# Side-chain swaps in a minibinder against a Tripterygium wilfordii pectinesterase inhibitor domain

The surface covered by the binder was a long, mostly helical face of a pectinesterase inhibitor domain-containing protein from Tripterygium wilfordii. It displayed aliphatic and aromatic side chains interspersed with polar groups. The 72-residue minibinder laid its first helix along this face, with further contacts from its third helix and tail.

Target sequence: MDSLLPHISGYDSLDVISAVKFQMEAFSKAIEQAIANATNLKDPSTDKMIANILDACVESYTDSQDSLKKAWEAIAAHDIGTLMNSELSAALTGISTCGL

Starting binder sequence: QLEEIQKIIIIAEADIGEQLVKLILLLMDDDDDDDKEKKKKFKKIIKAIKKAKKDGDTKEIAKQLKKLYKLI

This is the structural model for those sequences.
């Protein structure tokens, strides 16, 4: 039951792995709050164009959640490079495509 | 109506950006000189986002989030 995650930057500390998991949960909850905000801003009186933008935001934030799930899998696979270069970048890109 | 919606959305995205930068900083150890320079840029971005949230400056938040998006 020997944990070797991550090998490059925190190889001798389970406390680092716990901090990463905690921070990923905080990241996920922030995305959930953004989804809730975008959903709650819509009501029957919301302009149709604005409602479509909010729907696009929810879709983008949902894509970010999927990327974060893959980041969890990368941590389990000891692949910090993939985590940094593709999964976290994809999660942030999903957020940036909301039509501010 | 649009301006208030933009404020709520941008503030939520600022919170996401802060959590992302904290995560990135945990994952970036400073064995590499290139990583050290990126680390400094991430630290400046998170400080600027925190200040802009305190000031209610949503335009500055959006600017810093764009910098963050390009840096990673």
């Amino acid at each position: 039951m020997d944990s070797l995650l991550p090998h490059i930057s925190g190889y001798d500390s389970l406390d680092v792995i716990s901090a990463v998991k905690f921070q990923m949960e905080a990241f996920s909850k922030a995305i959930e709050q953004a989804i809730a905000n975008a959903t709650n801003l819509k009501d029957p009186s919301t302009d149709k164009m604005i409602a479509n933008i909010l729907d696009a935001c929810v879709e983008s934030y949902t894509d970010s959640q999927d990327s974060l799930k893959k980041a969890w899998e990368a941590i389990a696979a000891h692949d910090i490079g993939t985590l940094m270069n593709s999964e976290l970048s994809a999660a942030l890109t999903g957020i940036s495509t909301c039509g501010l | 109506q649009l301006e208030e919606i933009q404020k709520i959305i941008i503030i939520a995205e600022a919170d996401i950006g802060e959590q992302l930068v904290k995560l990135i900083l945990l994952l970036m150890d400073d064995d590499d000189d290139d990583d050290k320079e990126k680390k400094k840029k991430f630290k400046k971005i998170i400080k600027a986002i925190k200040k802009a949230k305190k000031d209610g400056d949503t335009k500055e938040i959006a600017k810093q989030l764009k910098k963050l998006y390009k840096l990673i």

Structures and outcomes alike were computed rather than measured, with each effect judged by comparing how the modelled interfaces scored. Every variant was made from the current lead, the best design so far, and compared with it. Swaps always refer to binder residues.

## Q1Y + E13Q + L23Q + Y69R

With Q1Y + E13Q + L23Q + Y69R, predicted affinity fell sharply, and no reliable pose emerged. Binder L23 had rested against target V20, Q23, M24 and L88, while binder E13 had hydrogen-bonded to target Y61. Putting a polar amide in the greasy setting of L23 may have been costly, but the four swaps could not be separated.

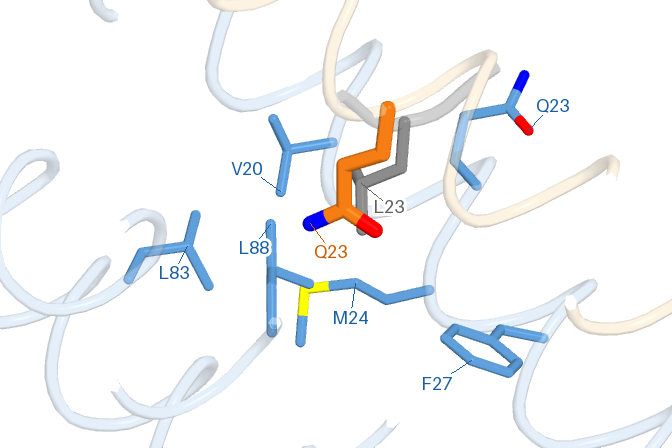
L23Q near target V20, Q23, M24 and L88, with the old side chain gray, the new one orange and target residues blue. Here and below, any dashes link polar atoms that lie close in one sampled model; some don't hold up in repeat predictions, and the text doesn't count them.

## I24Y

I24Y scored above the starting design. The isoleucine, on the first helix, had only grazed target L88. Tyrosine packed against target M84 and L88 and hydrogen-bonded to the M84 backbone, suggesting that its longer reach and polar tip both helped. This variant became the current lead.

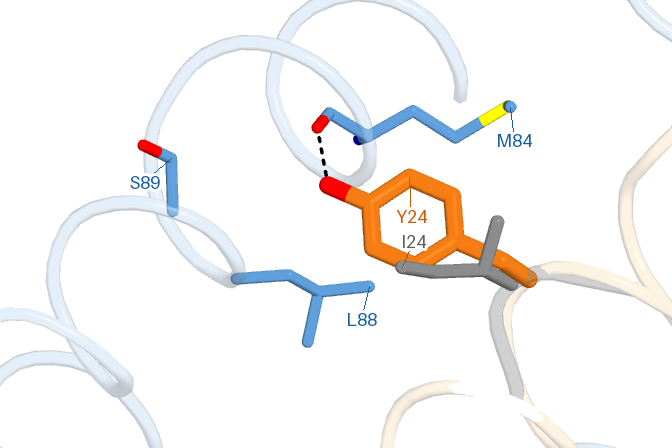
I24Y with target M84, L88 and S89.

## L23A + L26N + L27F + Y69K

The modelled interaction got much weaker with L23A + L26N + L27F + Y69K. Binder L23 and L26 had together covered target A19, V20, Q23, M24, F27 and L88, whereas their replacements barely reached the surface. The new phenylalanine still packed, but K69 made only glancing contacts, and binder Q19 lost a hydrogen bond to target Q23. Reduced hydrophobic coverage was a plausible cause.

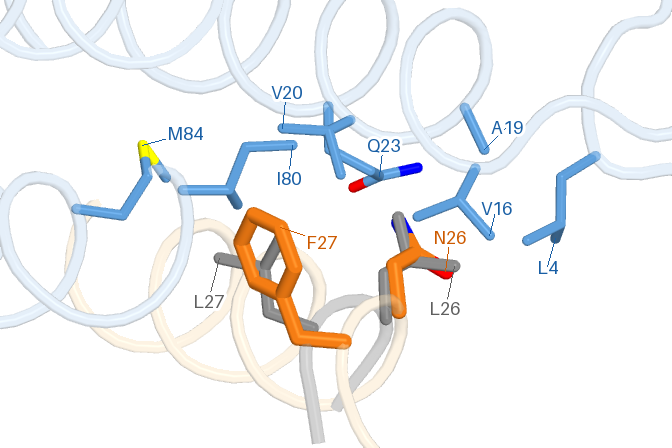
L27F and L26N near target A19, V20, Q23, I80 and M84.

## Q6A

Q6A left predicted affinity essentially unchanged. Both glutamine and alanine touched target L100, so the amide apparently added little near the start of the first helix. The swap was not kept.

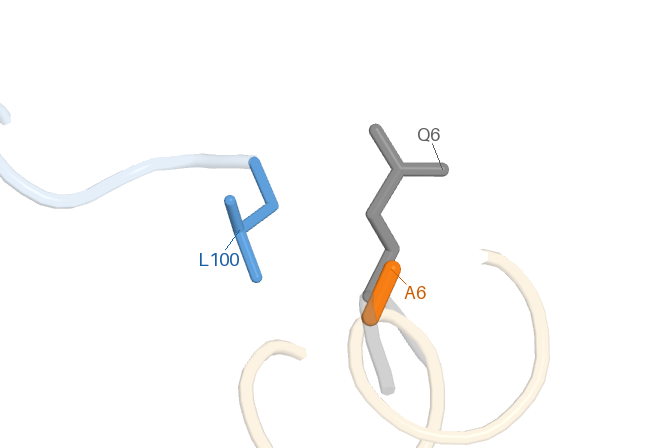
Q6A beside target L100.

## Q6S + I9P + E13M + I16P

Q6S + I9P + E13M + I16P scored far below the current lead and yielded no trustworthy pose. Binder I9 had contacted target A38, L41, L54 and L100, and binder I16 had met target F27, A30, I31 and I95. Proline lacks the backbone NH needed for helical hydrogen bonding, so two of them probably disrupted the main binding helix.

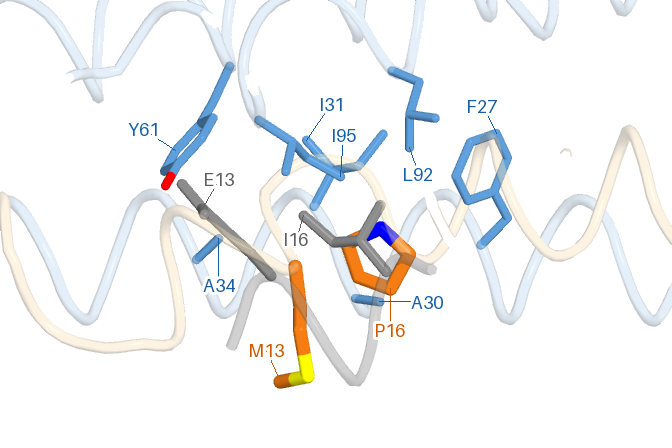
I16P and E13M laid onto the earlier design's pose, near target F27, I31, Y61 and I95.

## I9L + E13Y + K22H + L27I

I9L + E13Y + K22H + L27I was expected to reduce affinity greatly. The model could not place this binder with confidence, so its new contacts were unknown. A bulky ring replacing the glutamate beside target Y61 and I95 might have crowded the interface, although even leucine and isoleucine differ enough in branching to matter.

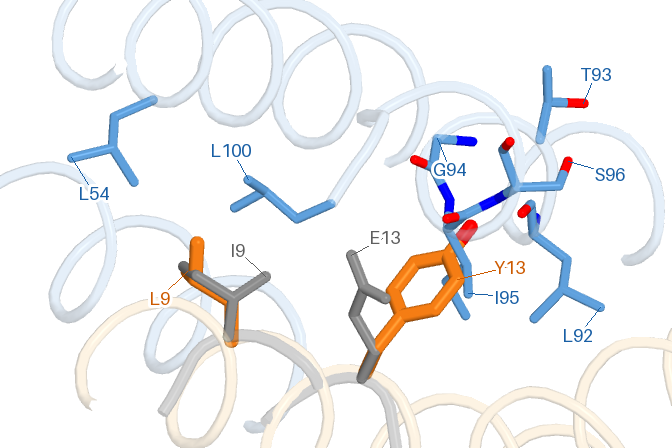
E13Y and I9L laid onto the earlier design's pose, near target L54, I95, S96 and L100.

## I16M + Y24I + D30L + Y69K

Predicted affinity rose with I16M + Y24I + D30L + Y69K. Binder M16 gave up target F27 but reached A34 and Y61 while retaining A30, I31 and I95. Binder D30 had made no steady contact, whereas leucine there packed against target V16 and I17. On the third helix, K69 kept target L92 and added S96.

The new hydrophobic contacts may have outweighed the loss of the tyrosine's hydrogen bond at position 24, though no swap could be credited alone. All four passed into the current lead, restoring the original I24.

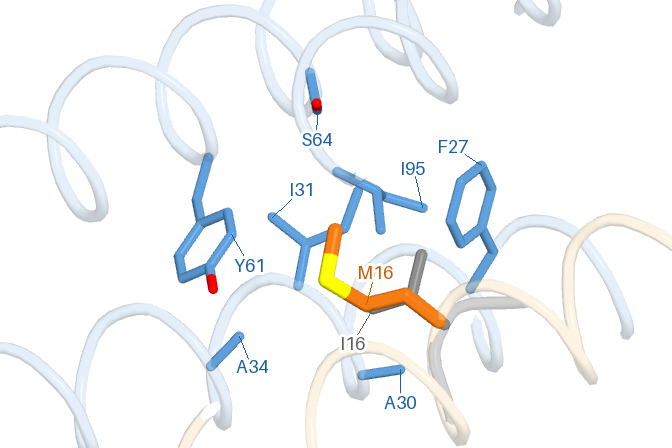
I16M among target F27, A30, I31, A34, Y61 and I95.

## G17R

G17R made the modelled interaction far weaker. The glycine had just brushed target I95. Arginine touched target L92, I95 and S96 and hydrogen-bonded to S96, but binder L23 lost target V20 and binder L68 lost target L92. The large side chain seemed to gain its own contacts by disturbing the fit elsewhere.

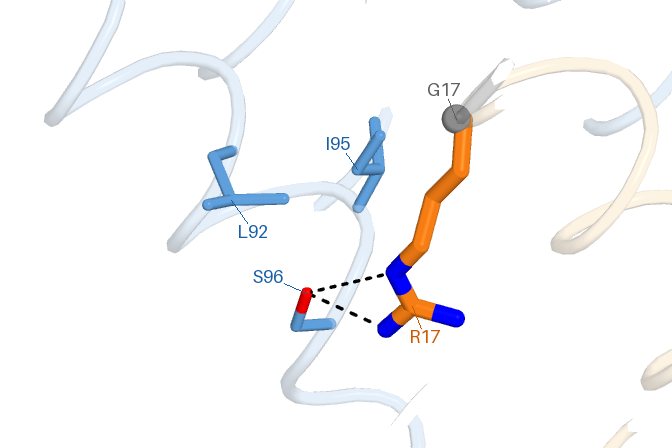
G17R with target L92, I95 and S96.

## L2I + K22L + L23E + L68Y

L2I + K22L + L23E + L68Y brought a steep fall in predicted affinity. Positions 2 and 22 kept their partners. Binder E23, however, lost target V20 and L88 and sat close to target E87, where like charges would repel. Binder Y68 also moved from target L92 to A91 and I95, so charge was only one possible culprit.

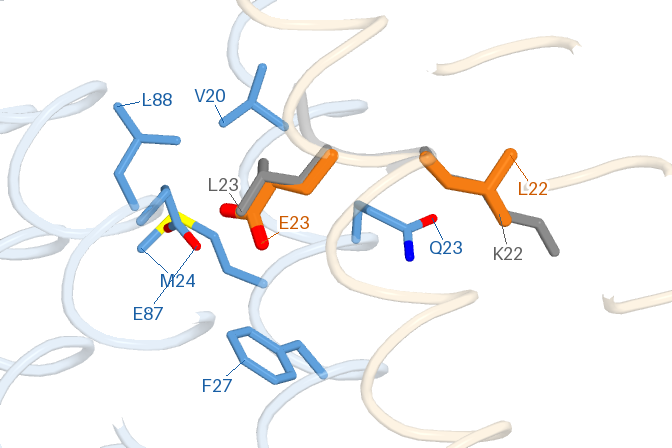
L23E and K22L near target V20, Q23, M24, E87 and L88.

## L68W

On its own, L68W scored far below the current lead. Tryptophan still touched target L92, as leucine had, but binder K69 lost that residue and binder L23 lost target V20. New contacts with target I75 and I80 did not compensate. The large ring may have altered how the binder's helices sat on the target.

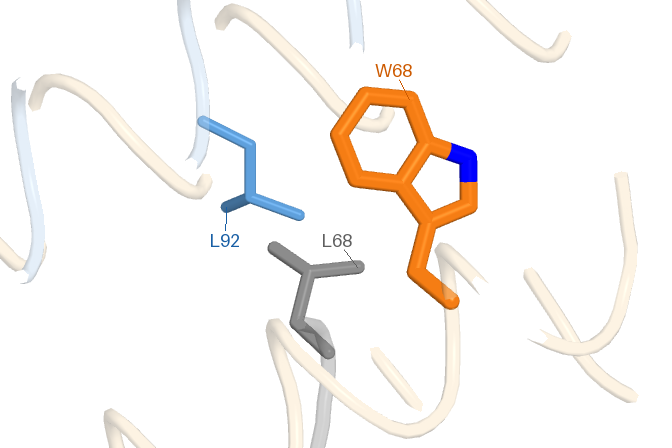
L68W beside target L92.

## D15K + M16L + L68Y + K69Y

The combination D15K + M16L + L68Y + K69Y was expected to reduce affinity substantially. Binder K15 gained a hydrogen bond to target Q33, L16 traded target A34 for F27, and both tyrosines touched target L92. Meanwhile, the start of the first helix shifted from target N37, A38 and L41 toward C98 and G99. The contacts gave no clear explanation, although this was another poor result with an aromatic at position 68.

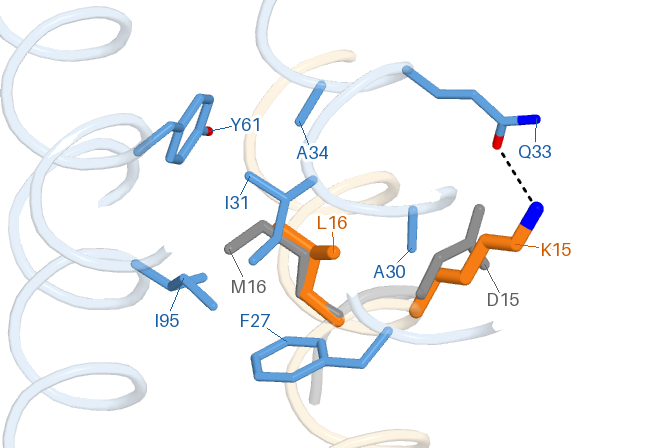
M16L and D15K near target F27, A30, Q33, A34 and Y61.

## I5N

I5N scored about level with the current lead and was not adopted. Asparagine retained target L41 but lost I50, while binder I10 picked up target L100. This end of the helix appeared to tolerate a polar residue.

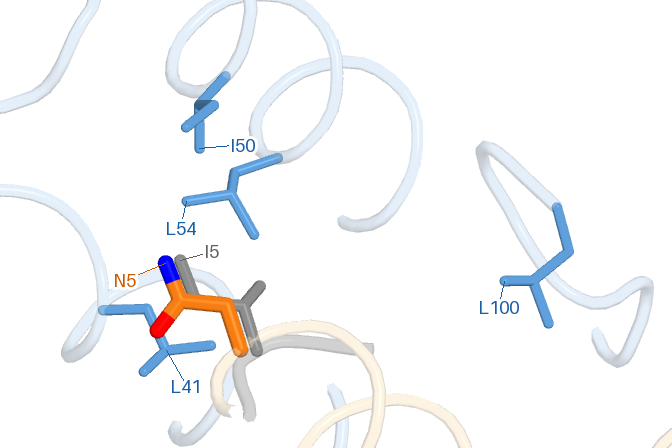
I5N with target L41, I50, L54 and L100.

## E13Q + D29E

With E13Q + D29E, the modelled interaction got stronger. Binder E13 had hydrogen-bonded to target Y61, while Q13 bonded to the backbone of target I95 and C98. Unlike a carboxylate, an amide can donate hydrogen bonds to backbone carbonyls, which may have suited this spot. Binder E29 only skimmed target V16.

Elsewhere, binder K69 gained a hydrogen bond to target T93, and binder I9 left target A38 and L41 for C57. Both swaps joined the current lead. E13Q had also been in the first variant, a reminder that a group's outcome need not reflect each member.

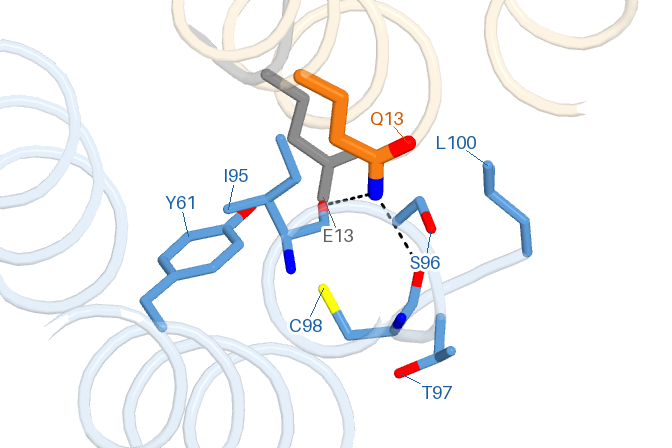
E13Q with target Y61, I95, S96 and C98.

## D31N + T58I

Predicted affinity fell with D31N + T58I. Binder D31 had rested on target I80, while asparagine only brushed I80 and M84. Position 58, on the third helix, made no steady target contact before or after. Binder I9 lost target C57 and Q13 lost target S96, but these distant changes did not reveal which swap mattered.

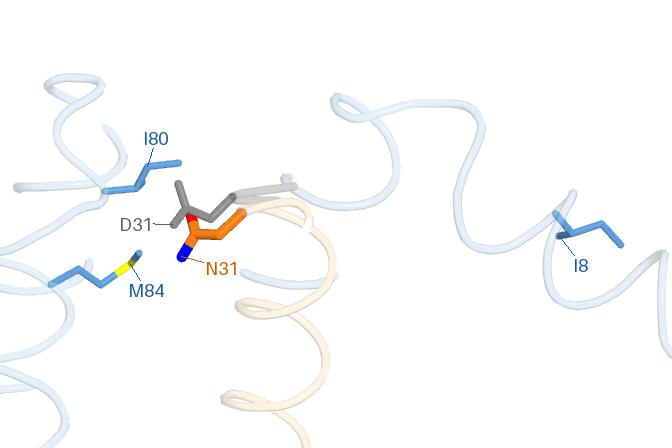
D31N near target I8, I80 and M84.

## L27Q

L27Q scored below the current lead. Leucine had packed against target V20, I75 and M84. Glutamine kept M84 and hydrogen-bonded to target N85 but lost the other two, so the polar bond apparently could not repay the missing hydrophobic contact.

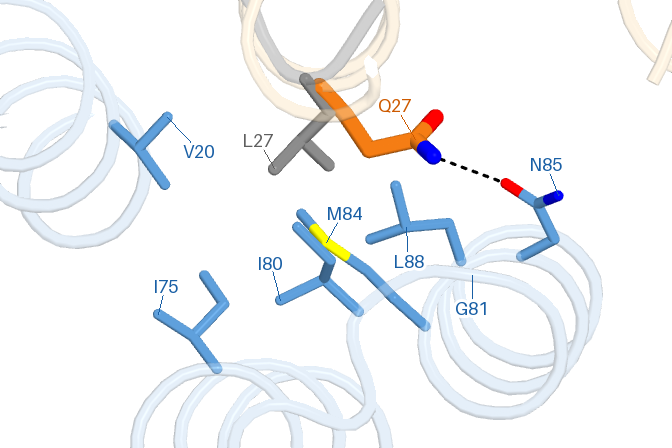
L27Q among target V20, I75, M84 and N85.

## I8M + I24P + E29D + L30A

The modelled interaction weakened greatly under I8M + I24P + E29D + L30A. Binder M8 kept target L41, and position 29 had little contact to lose. Alanine at 30, however, abandoned the patch of target I8, V16 and I17 that leucine had covered. Proline at 24 may also have bent the helix, as binder L20 lost target L88 and binder L27 lost target I75.

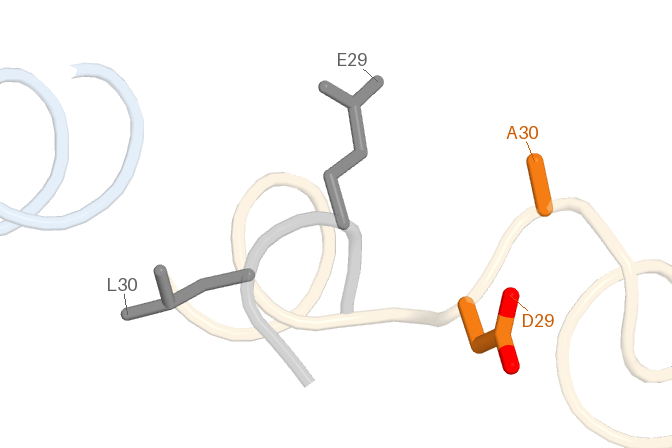
L30A and E29D, with the old binder laid onto the new pose and no target residue close enough to draw.

## M16Q + K69L

M16Q + K69L scored far below the current lead. Glutamine at 16 retained target A30 and I95 but lost I31, A34 and Y61, consistent with a site that preferred a nonpolar side chain. Leucine at 69 touched target S89 and L92 but could not replace the lysine's hydrogen bond to T93. Either loss could have contributed.

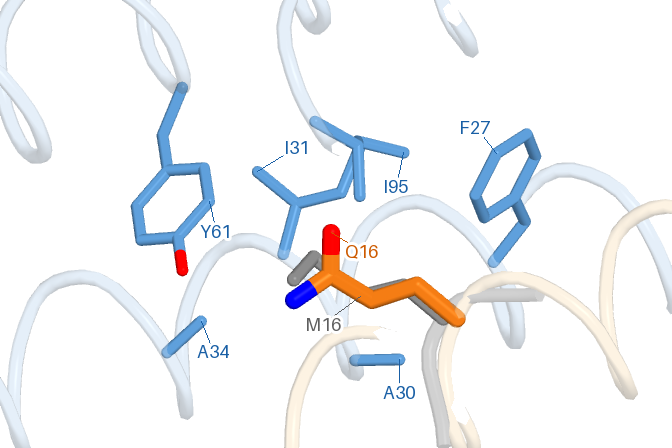
M16Q among target A30, I31, A34, Y61 and I95.

## D31N

D31N alone made no appreciable difference to predicted affinity and was not kept. Both side chains rested on target I80. The earlier decline with D31N + T58I therefore probably came from T58I or from the pairing, even though position 58 had no steady target contact.

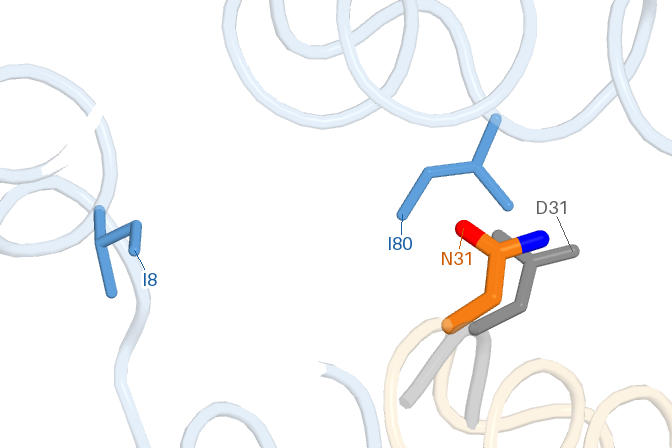
D31N beside target I8 and I80.

## The final design and what the target wants

The best design carried E13Q + I16M + D29E + D30L + Y69K. It scored far above the start, with a confidently predicted interface.

Final binder sequence: QLEEIQKIIIIAQADMGEQLVKLILLLMELDDDDDKEKKKKFKKIIKAIKKAKKDGDTKEIAKQLKKLKKLI

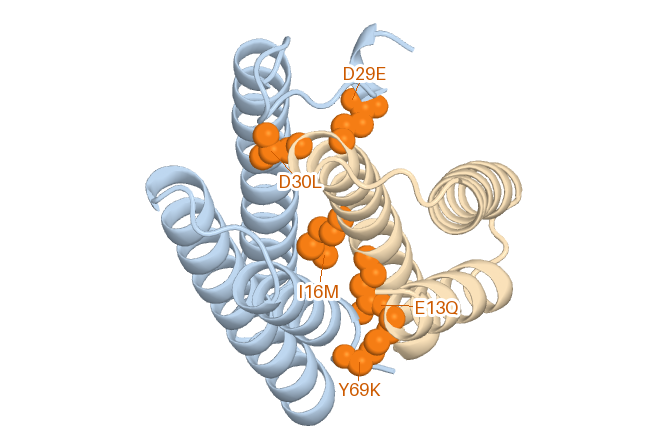
The final complex, with the target pale blue, the binder pale orange and side chains that differ from the start as orange spheres.

The predictions favored a continuous hydrophobic stripe along an unbroken first helix. Binder M16 and L20 covered the region around target F27, I31, Y61, L92 and I95. Leucines at 23, 26, 27 and 30 extended the stripe across target V16, I17, V20, M24, I75 and M84, with direct support from a single swap at 27.

Polar groups fitted where they had partners: binder Q13 at the target I95 and C98 backbone, Q19 at target Q23, and K69 at target T93. Glycine at 17 and leucine at 68 were favored over the bulkier residues tried. Positions 5, 6 and 31 tolerated the substitutions tested, and tyrosine at 24 helped in the starting background but was absent from the final design.

The predictions argued against prolines in the binding helix, polar or shortened residues in the stripe, and negative charge near target E87, although these mostly came from grouped swaps. A new hydrogen bond did not pay off when it came at the expense of central hydrophobic packing.